# Mutations in a minibinder against a Hyphomicrobiales MarR family regulator

The target was a MarR family DNA-binding transcriptional regulator from Hyphomicrobiales, or possibly one domain of it.

Target sequence: MTRECNNSMLRRASRMLGQVYDDALAPSGLRATQFGLLAQIDIMREPALRELAAEMVMDLSALGHTLKPLIRDGYVALVPDKKDRRVKHVTLTKAGRKKLEQTSKLWADAQRRFEKTFGDKRAADLRAVLEELSSEDFRKAFTGGS

Starting binder sequence: SFEELLKESSVEEIAALAPKFSDDELLELMEAAKALIWRIYKAEGDSSLYNPESIKFKEQWDILHDEYNARQ

Predicted complex (target, then binder):
Amino acid sequence: MTRECNNSMLRRASRMLGQVYDDALAPSGLRATQFGLLAQIDIMREPALRELAAEMVMDLSALGHTLKPLIRDGYVALVPDKKDRRVKHVTLTKAGRKKLEQTSKLWADAQRRFEKTFGDKRAADLRAVLEELSSEDFRKAFTGGS
Amino acid sequence: SFEELLKESSVEEIAALAPKFSDDELLELMEAAKALIWRIYKAEGDSSLYNPESIKFKEQWDILHDEYNARQ
């Protein structure tokens, strides 16, 4: 039951991989989840909090908790929307961009090591499956069948 | 279109043009750059970090963003 539960096995793998990547990124001082968030903010270019939460598959409360230490350390900032001041966006500071750049080098090495250990094609197949499992199409198909 | 202007312009050309755009044009250009960056990322994943076009659009966005904020 526990080893055949799709959710439990995914969470178990996520915890192990999170530890491995946290160790790889440790010289930068960022955890893997923090690096992922900085990278996402950078590629989205000053996203609204709602946009960022949707892309990360996080609720706003969880996103806020993850952002808080990054704001405190000066890597990200909240800024009001240019046309509606009630809407908040998140931006990388200069320090945040530098930290992202430094950490990206450690991340690239971790990715290379993962793919060497696991297999290039298997890693790509895994990402495709995980992308499907996190998709809105899957959510609708799963929940609409209830 | 604003996307076509960004595609056809260098970073240096956008830097020279930025002071001449209205606030609304700067905002539209920033949205266009954001859309171009996102589209490359959706197609290429993390390989987009090394794509010269994505790097150019990010730098163009930074210039437009700095110009807009300087006026506020």

All structures and binding outcomes described here were computed predictions, not measurements.

## I37F

I37F was predicted to impair binding severely. Binder I37, in helix 3, had rested against target I43 and R45, and the mutant could not be placed on the target with confidence. The site may have lacked room for an aromatic ring. The starting design remained the baseline.

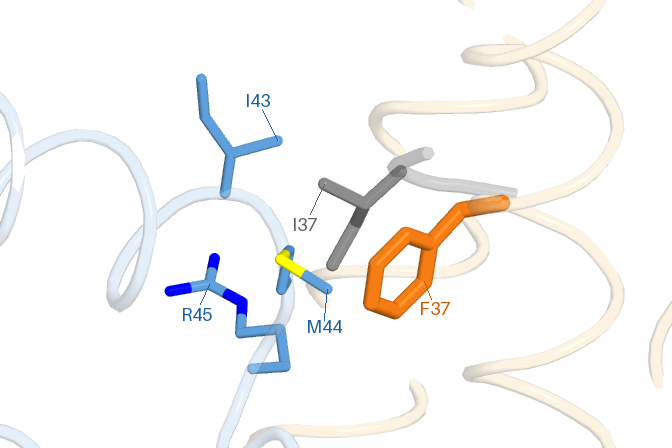
I37F with target I43, M44 and R45, showing the old side chain in gray, the new one in orange and target residues in blue. Each close-up shows one of several predicted models, with close polar atoms joined by dashes; the text counts only contacts that most of the models share.

## E59K

E59K was predicted to be neutral and was not kept. Binder E59, in helix 5, had no stable partner, and the lysine only grazed target R45, which may explain why reversing the charge mattered so little. Binder L49 gained a contact with target W107, without evident benefit.

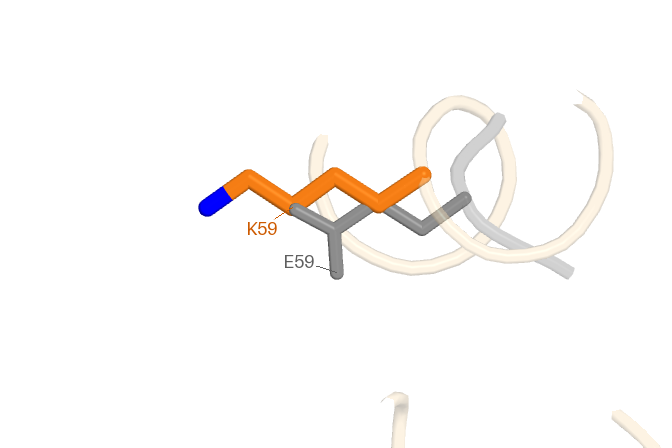
E59K, with no target residue near enough to be drawn.

## H65N

Predicted affinity was higher with H65N. In helix 5, the histidine had formed a hydrogen bond with target E46, whereas the asparagine formed one with target K82. An amide oxygen is a good acceptor for a lysine, and this pairing may have suited the local geometry better. The mutant became the baseline.

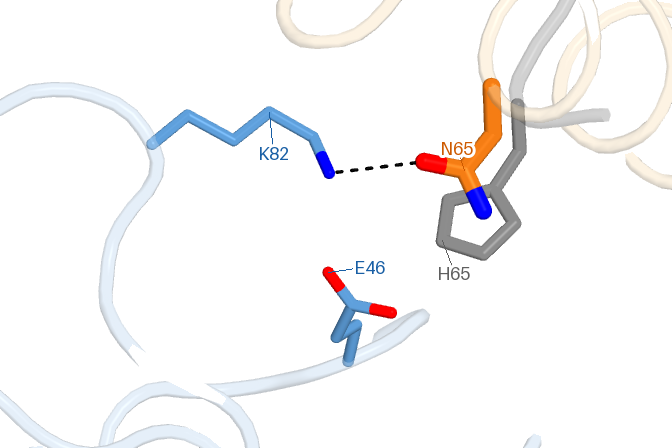
H65N with target E46 and K82.

## I37A/D46E/Y68S

I37A/D46E/Y68S came out far behind the baseline in the prediction. Binder I37 had lain against target I43 and R45, binder D46 against target W107, and binder Y68 against target K82. No reliable bound arrangement emerged for the mutant. Shortening two large side chains plausibly removed useful packing, but no single mutation could be blamed.

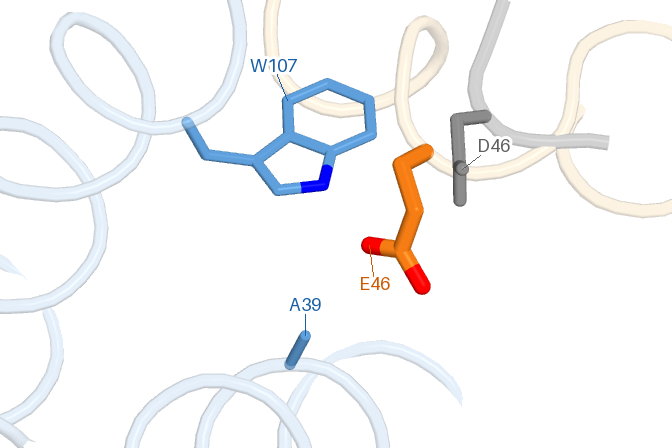
D46E with target A39 and W107.

## K34A/I37E/S48Y

The predicted effect of K34A/I37E/S48Y was strongly negative. Binder K34 had contacted target R45, and binder S48 had brushed target I43, but the mutant's placement was uncertain. A charge in place of the binder's hydrophobic I37 was one possible cause, alongside the lost lysine and the bulky new tyrosine.

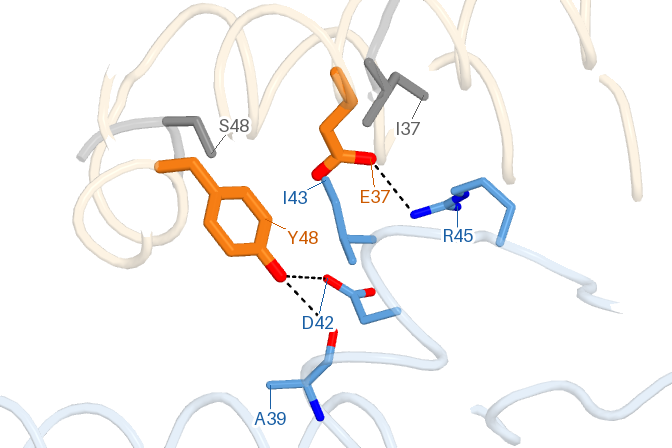
I37E and S48Y with target A39, D42, I43 and R45.

## K58R

K58R was predicted to be deleterious. Binder K58, in helix 5, had made a salt bridge with target D42 and a backbone hydrogen bond with target R45. The arginine made neither, lying against target I43 and R45 with its positive charge close to that of R45. Binder I37 also lost contact with target R45. Preserving the charge was apparently not enough, perhaps because the broader guanidinium group fitted poorly beside another arginine.

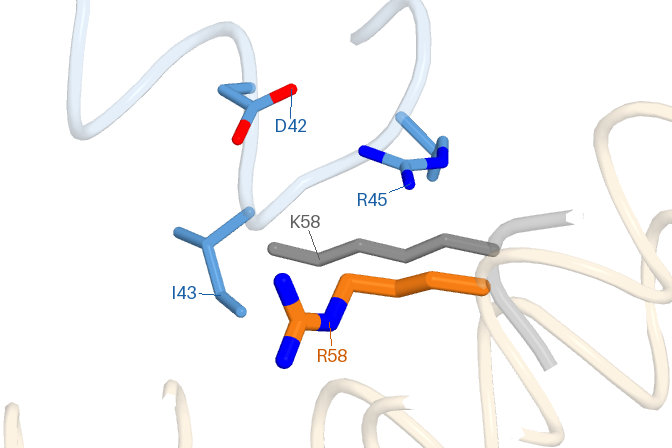
K58R with target D42, I43 and R45.

## W38S/S54G/K58R

W38S/S54G/K58R had lower predicted affinity than the baseline. Binder W38, in helix 3, had covered target I43, M44 and E55, and serine kept none of these contacts. Binder position 54 had no lasting partner before or after, while R58 again sat near the like charge of target R45. Binder M30 and N65 lost target K82, and binder I37 lost target R45. Because K58R was unfavorable alone, the cost of removing the tryptophan remained unclear.

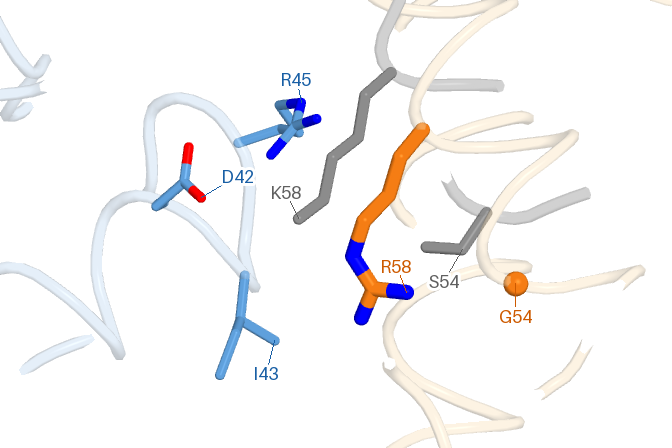
K58R and S54G with target D42, I43 and R45.

## L27S

L27S came out behind in the prediction. The leucine in helix 3 had leaned on target K82, which the serine scarcely reached. Lysine has a long hydrocarbon stem, and a sizeable nonpolar neighbor probably covered it better than a short polar one.

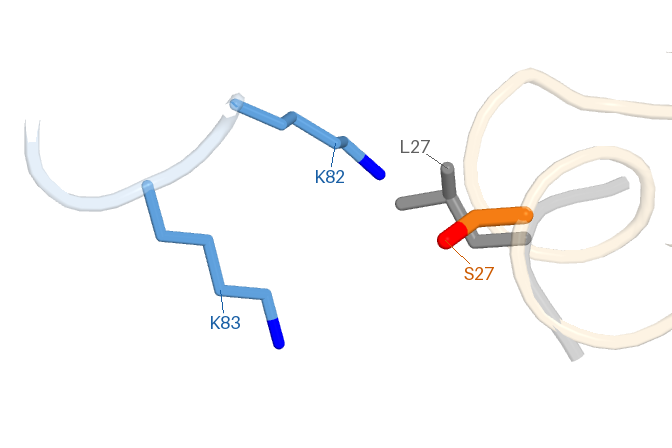
L27S with target K82 and K83.

## D46F

D46F was predicted to improve binding greatly. The aspartate in helix 4 had touched only target W107, whereas the phenylalanine nestled among target F35, G36, A39, I43 and W107. Replacing a carboxylate with an aromatic ring likely suited this largely nonpolar patch.

Nearby, binder Y41 and Y50 gained hydrogen bonds to target Q40 and S104, respectively, and binder L49 met target I43. Binder K58 lost its backbone hydrogen bond with target R45. The new baseline carried D46F/H65N.

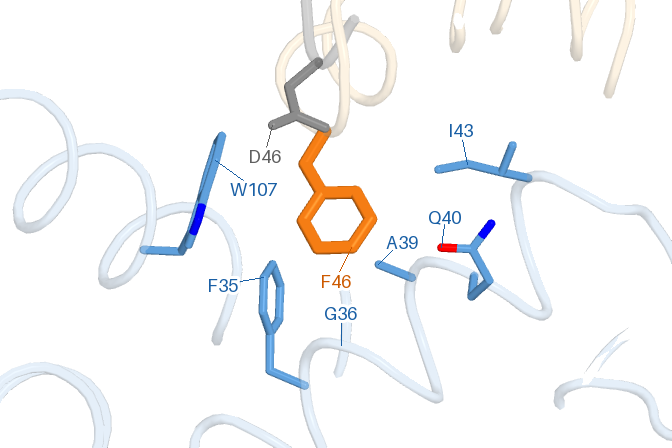
D46F with target F35, G36, A39, Q40, I43 and W107.

## L27S/K34L/D62A

Predicted affinity was much lower for L27S/K34L/D62A. Binder D62, in helix 5, had formed salt bridges with target R45 and R97, which alanine could not replace. Binder S27 lost hold of target K82, although L34 still lay against target R45. Binder M30 and N65 also parted from target K82, and binder L49 from target I43. The missing salt bridges may have added to the cost already seen for L27S, but their share was not isolated.

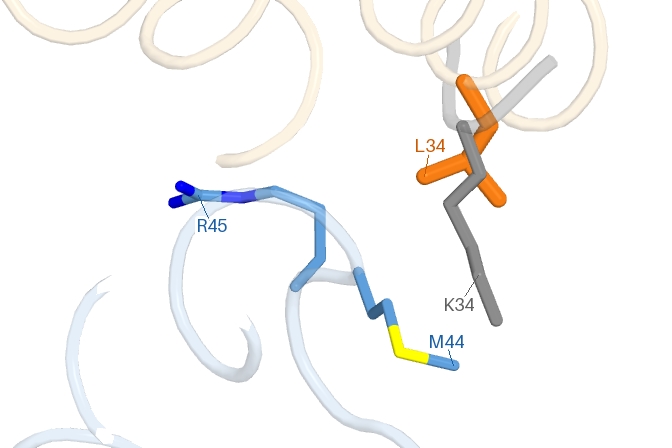
K34L with target M44 and R45.

## F2Y/S47A/Y50F

F2Y/S47A/Y50F came out ahead in the prediction. Binder position 2 made no stable contact in either form, and position 47 continued to skim target W107. Binder Y50, in helix 4, had hydrogen-bonded to target S104 and the backbone of S104 and K105, while touching S104 and A108. Phenylalanine gave up those bonds and lay against target S104, K105, W107 and A108. Binder K58 regained its backbone hydrogen bond with target R45.

Broader ring packing was a plausible explanation, though Y50F was not tested alone. All three mutations joined the baseline.

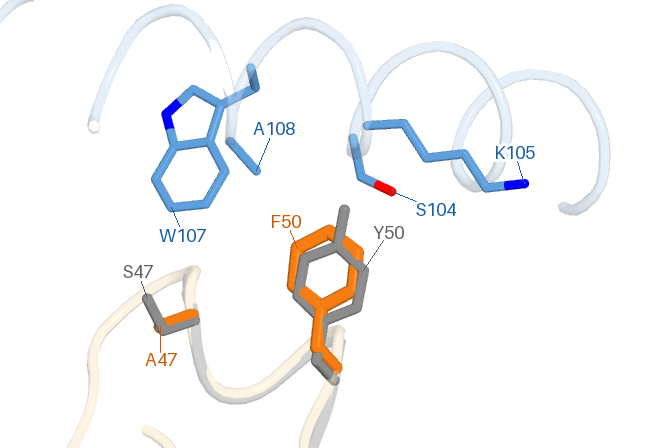
Y50F and S47A with target S104, K105, W107 and A108.

## F50K

The predicted effect of F50K was negative. The lysine made only glancing contact with target S104 and K105 and no longer reached W107 or A108. Binder K58 also lost its backbone hydrogen bond with target R45. A flexible, charged chain seemed a poor substitute for a flat ring on this stretch of target helix.

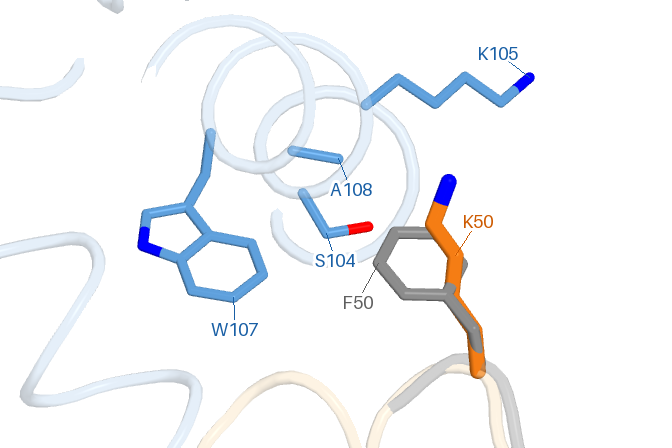
F50K with target S104, K105, W107 and A108.

## W38R/F50Q/K58R

W38R/F50Q/K58R was predicted to be highly deleterious. Binder R38 formed a salt bridge with target E55 but gave up the tryptophan's packing on target I43 and M44, and binder Q50 had no persistent contact. Binder R58 kept the bridge to target D42 while sitting close to positively charged target R45. The added charge pair apparently could not offset the combined losses.

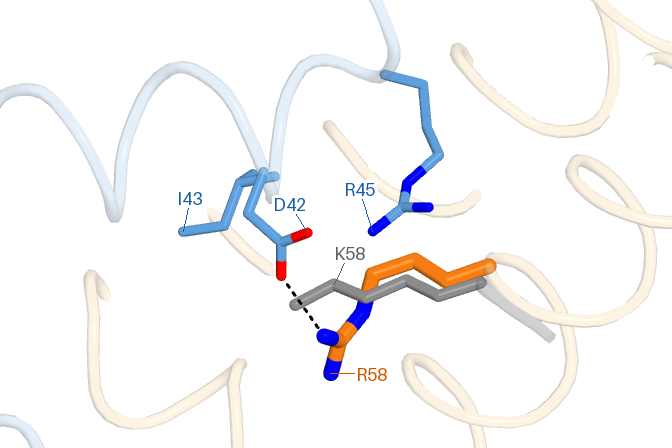
K58R with target D42, I43 and R45.

## L49E

With L49E, predicted affinity was far lower. The leucine in helix 4 had fitted against target F35, I43 and L100. Glutamate lost these contacts and brought a negative charge near target D42. Binder Y41 also lost its hydrogen bond to target Q40, and binder F46 and F50 lost target G36 and W107, respectively. Repulsion and lost hydrophobic burial probably unsettled this whole region.

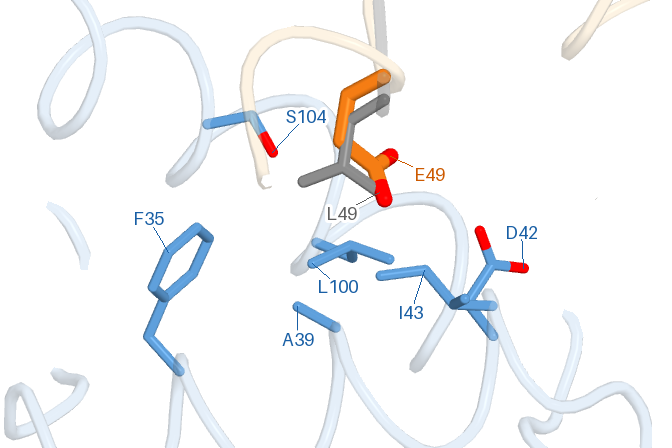
L49E with target F35, A39, D42, I43, L100 and S104.

## K34F/K42N/Y68G

K34F/K42N/Y68G fell far behind in the prediction. Binder K34 and Y68 had rested on target R45 and K82, respectively, and binder K42 had formed a salt bridge with target E131. The mutant had no dependable docked position, so its contacts could not show which change mattered most.

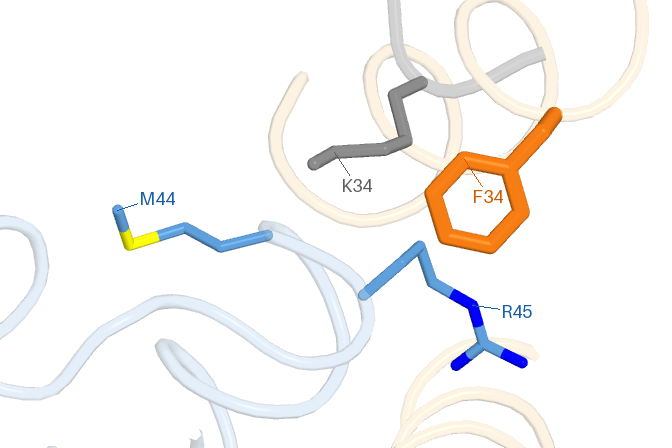
K34F with target M44 and R45, with the mutant overlaid on the baseline's pose.

## A47S

The reversion A47S left predicted affinity about the same, and the baseline kept alanine. Both small residues in helix 4 only brushed target W107. This suggested that S47A had contributed little to the earlier gain from F2Y/S47A/Y50F.

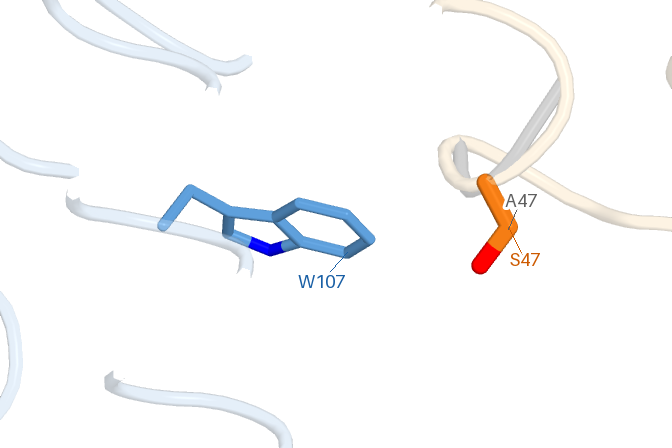
A47S with target W107.

## A35P

A35P was predicted to be neutral and was not carried forward. Neither residue at this helix 3 position engaged the target consistently. Proline usually destabilizes a helix, and the contacts did not explain why it was tolerated here.

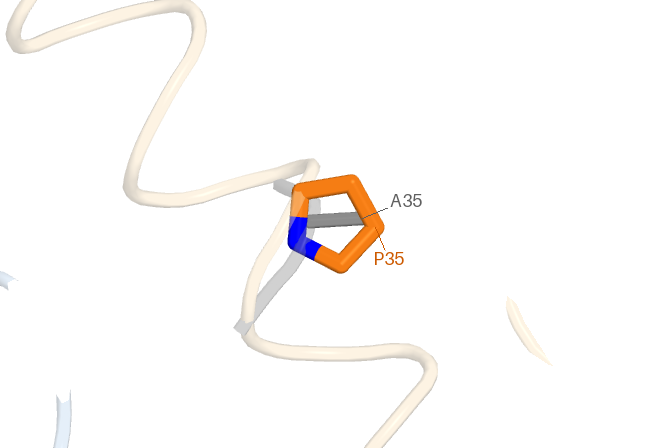
A35P, with no target residue close enough to show.

## A47R/D62L/N69F

A47R/D62L/N69F was predicted to impair binding. Binder R47 gained a salt bridge with target E115, but binder L62 merely grazed target R45 and R97, where aspartate had bridged both. At binder position 69, ring packing replaced a hydrogen bond to target K82. The lost polar interactions may have outweighed the new contacts.

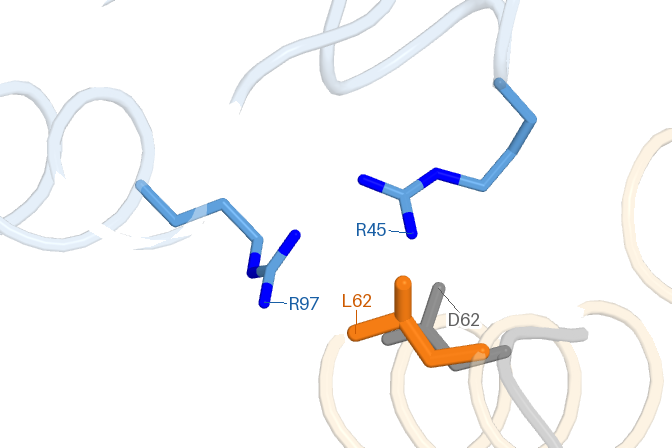
D62L with target R45 and R97.

## S22T/A47S/S54A

S22T/A47S/S54A came out about level in the prediction, leaving the baseline unchanged. Binder positions 22, in a loop, and 54, in helix 5, had no stable target contact before or after. Binder position 47 stayed at the fringe of target W107, so these modest changes probably had little to disturb.

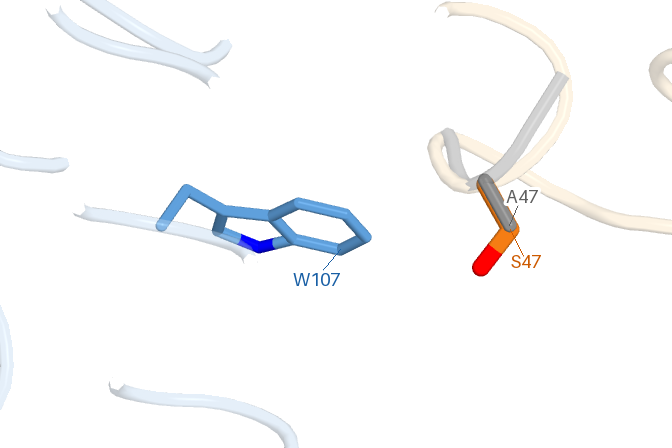
A47S in the triple mutant, with target W107.

## F2Y/D46F/S47A/Y50F/H65N

The best design carried F2Y/D46F/S47A/Y50F/H65N. Its predicted affinity was far higher than that of the starting binder, and its interface was modelled with confidence.

Final binder sequence: SYEELLKESSVEEIAALAPKFSDDELLELMEAAKALIWRIYKAEGFASLFNPESIKFKEQWDILNDEYNARQ

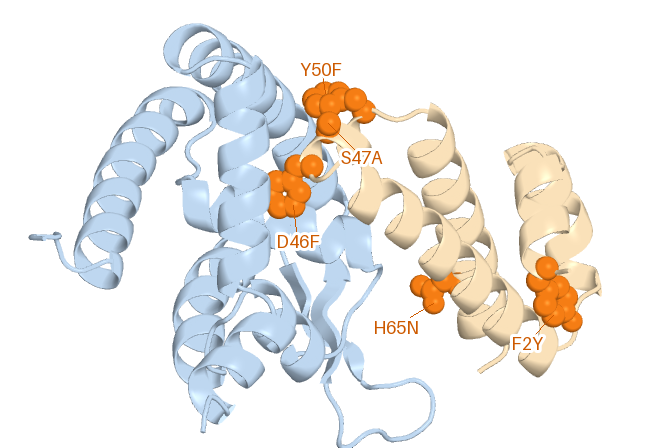
The whole final complex, with the target in pale blue, the binder in pale orange and side chains that differ from the start as orange spheres.

The predictions favored hydrophobic side chains on binder helix 4, facing the target surface around F35, I43 and W107. Phenylalanine at binder position 46 gave the largest gain, with leucine at 49 and phenylalanine at 50 extending the nonpolar contact. In helix 3, binder I37 and W38 covered the region around target I43, while binder Y41 and K42 made polar links to target Q40 and E131.

On helix 5, the predictions favored matched polar groups: lysine at 58 for target D42, asparagine at 65 for target K82 and, judging only from combined mutants, aspartate at 62 for target R45 and R97. Binder W61 lay against target R45 and E46 but was never varied. Target K82 was also flanked by binder L27, M30, Y68 and N69, with leucine preferred to serine at 27.

The predictions disfavored the charged residues tried at binder positions 46, 49 and 50, arginine at 58 and phenylalanine at 37. Every mutant that replaced binder I37 was predicted to bind far more weakly. Changes outside the main contacts, such as E59K or swapping alanine and serine at 47, offered no clear predicted gain.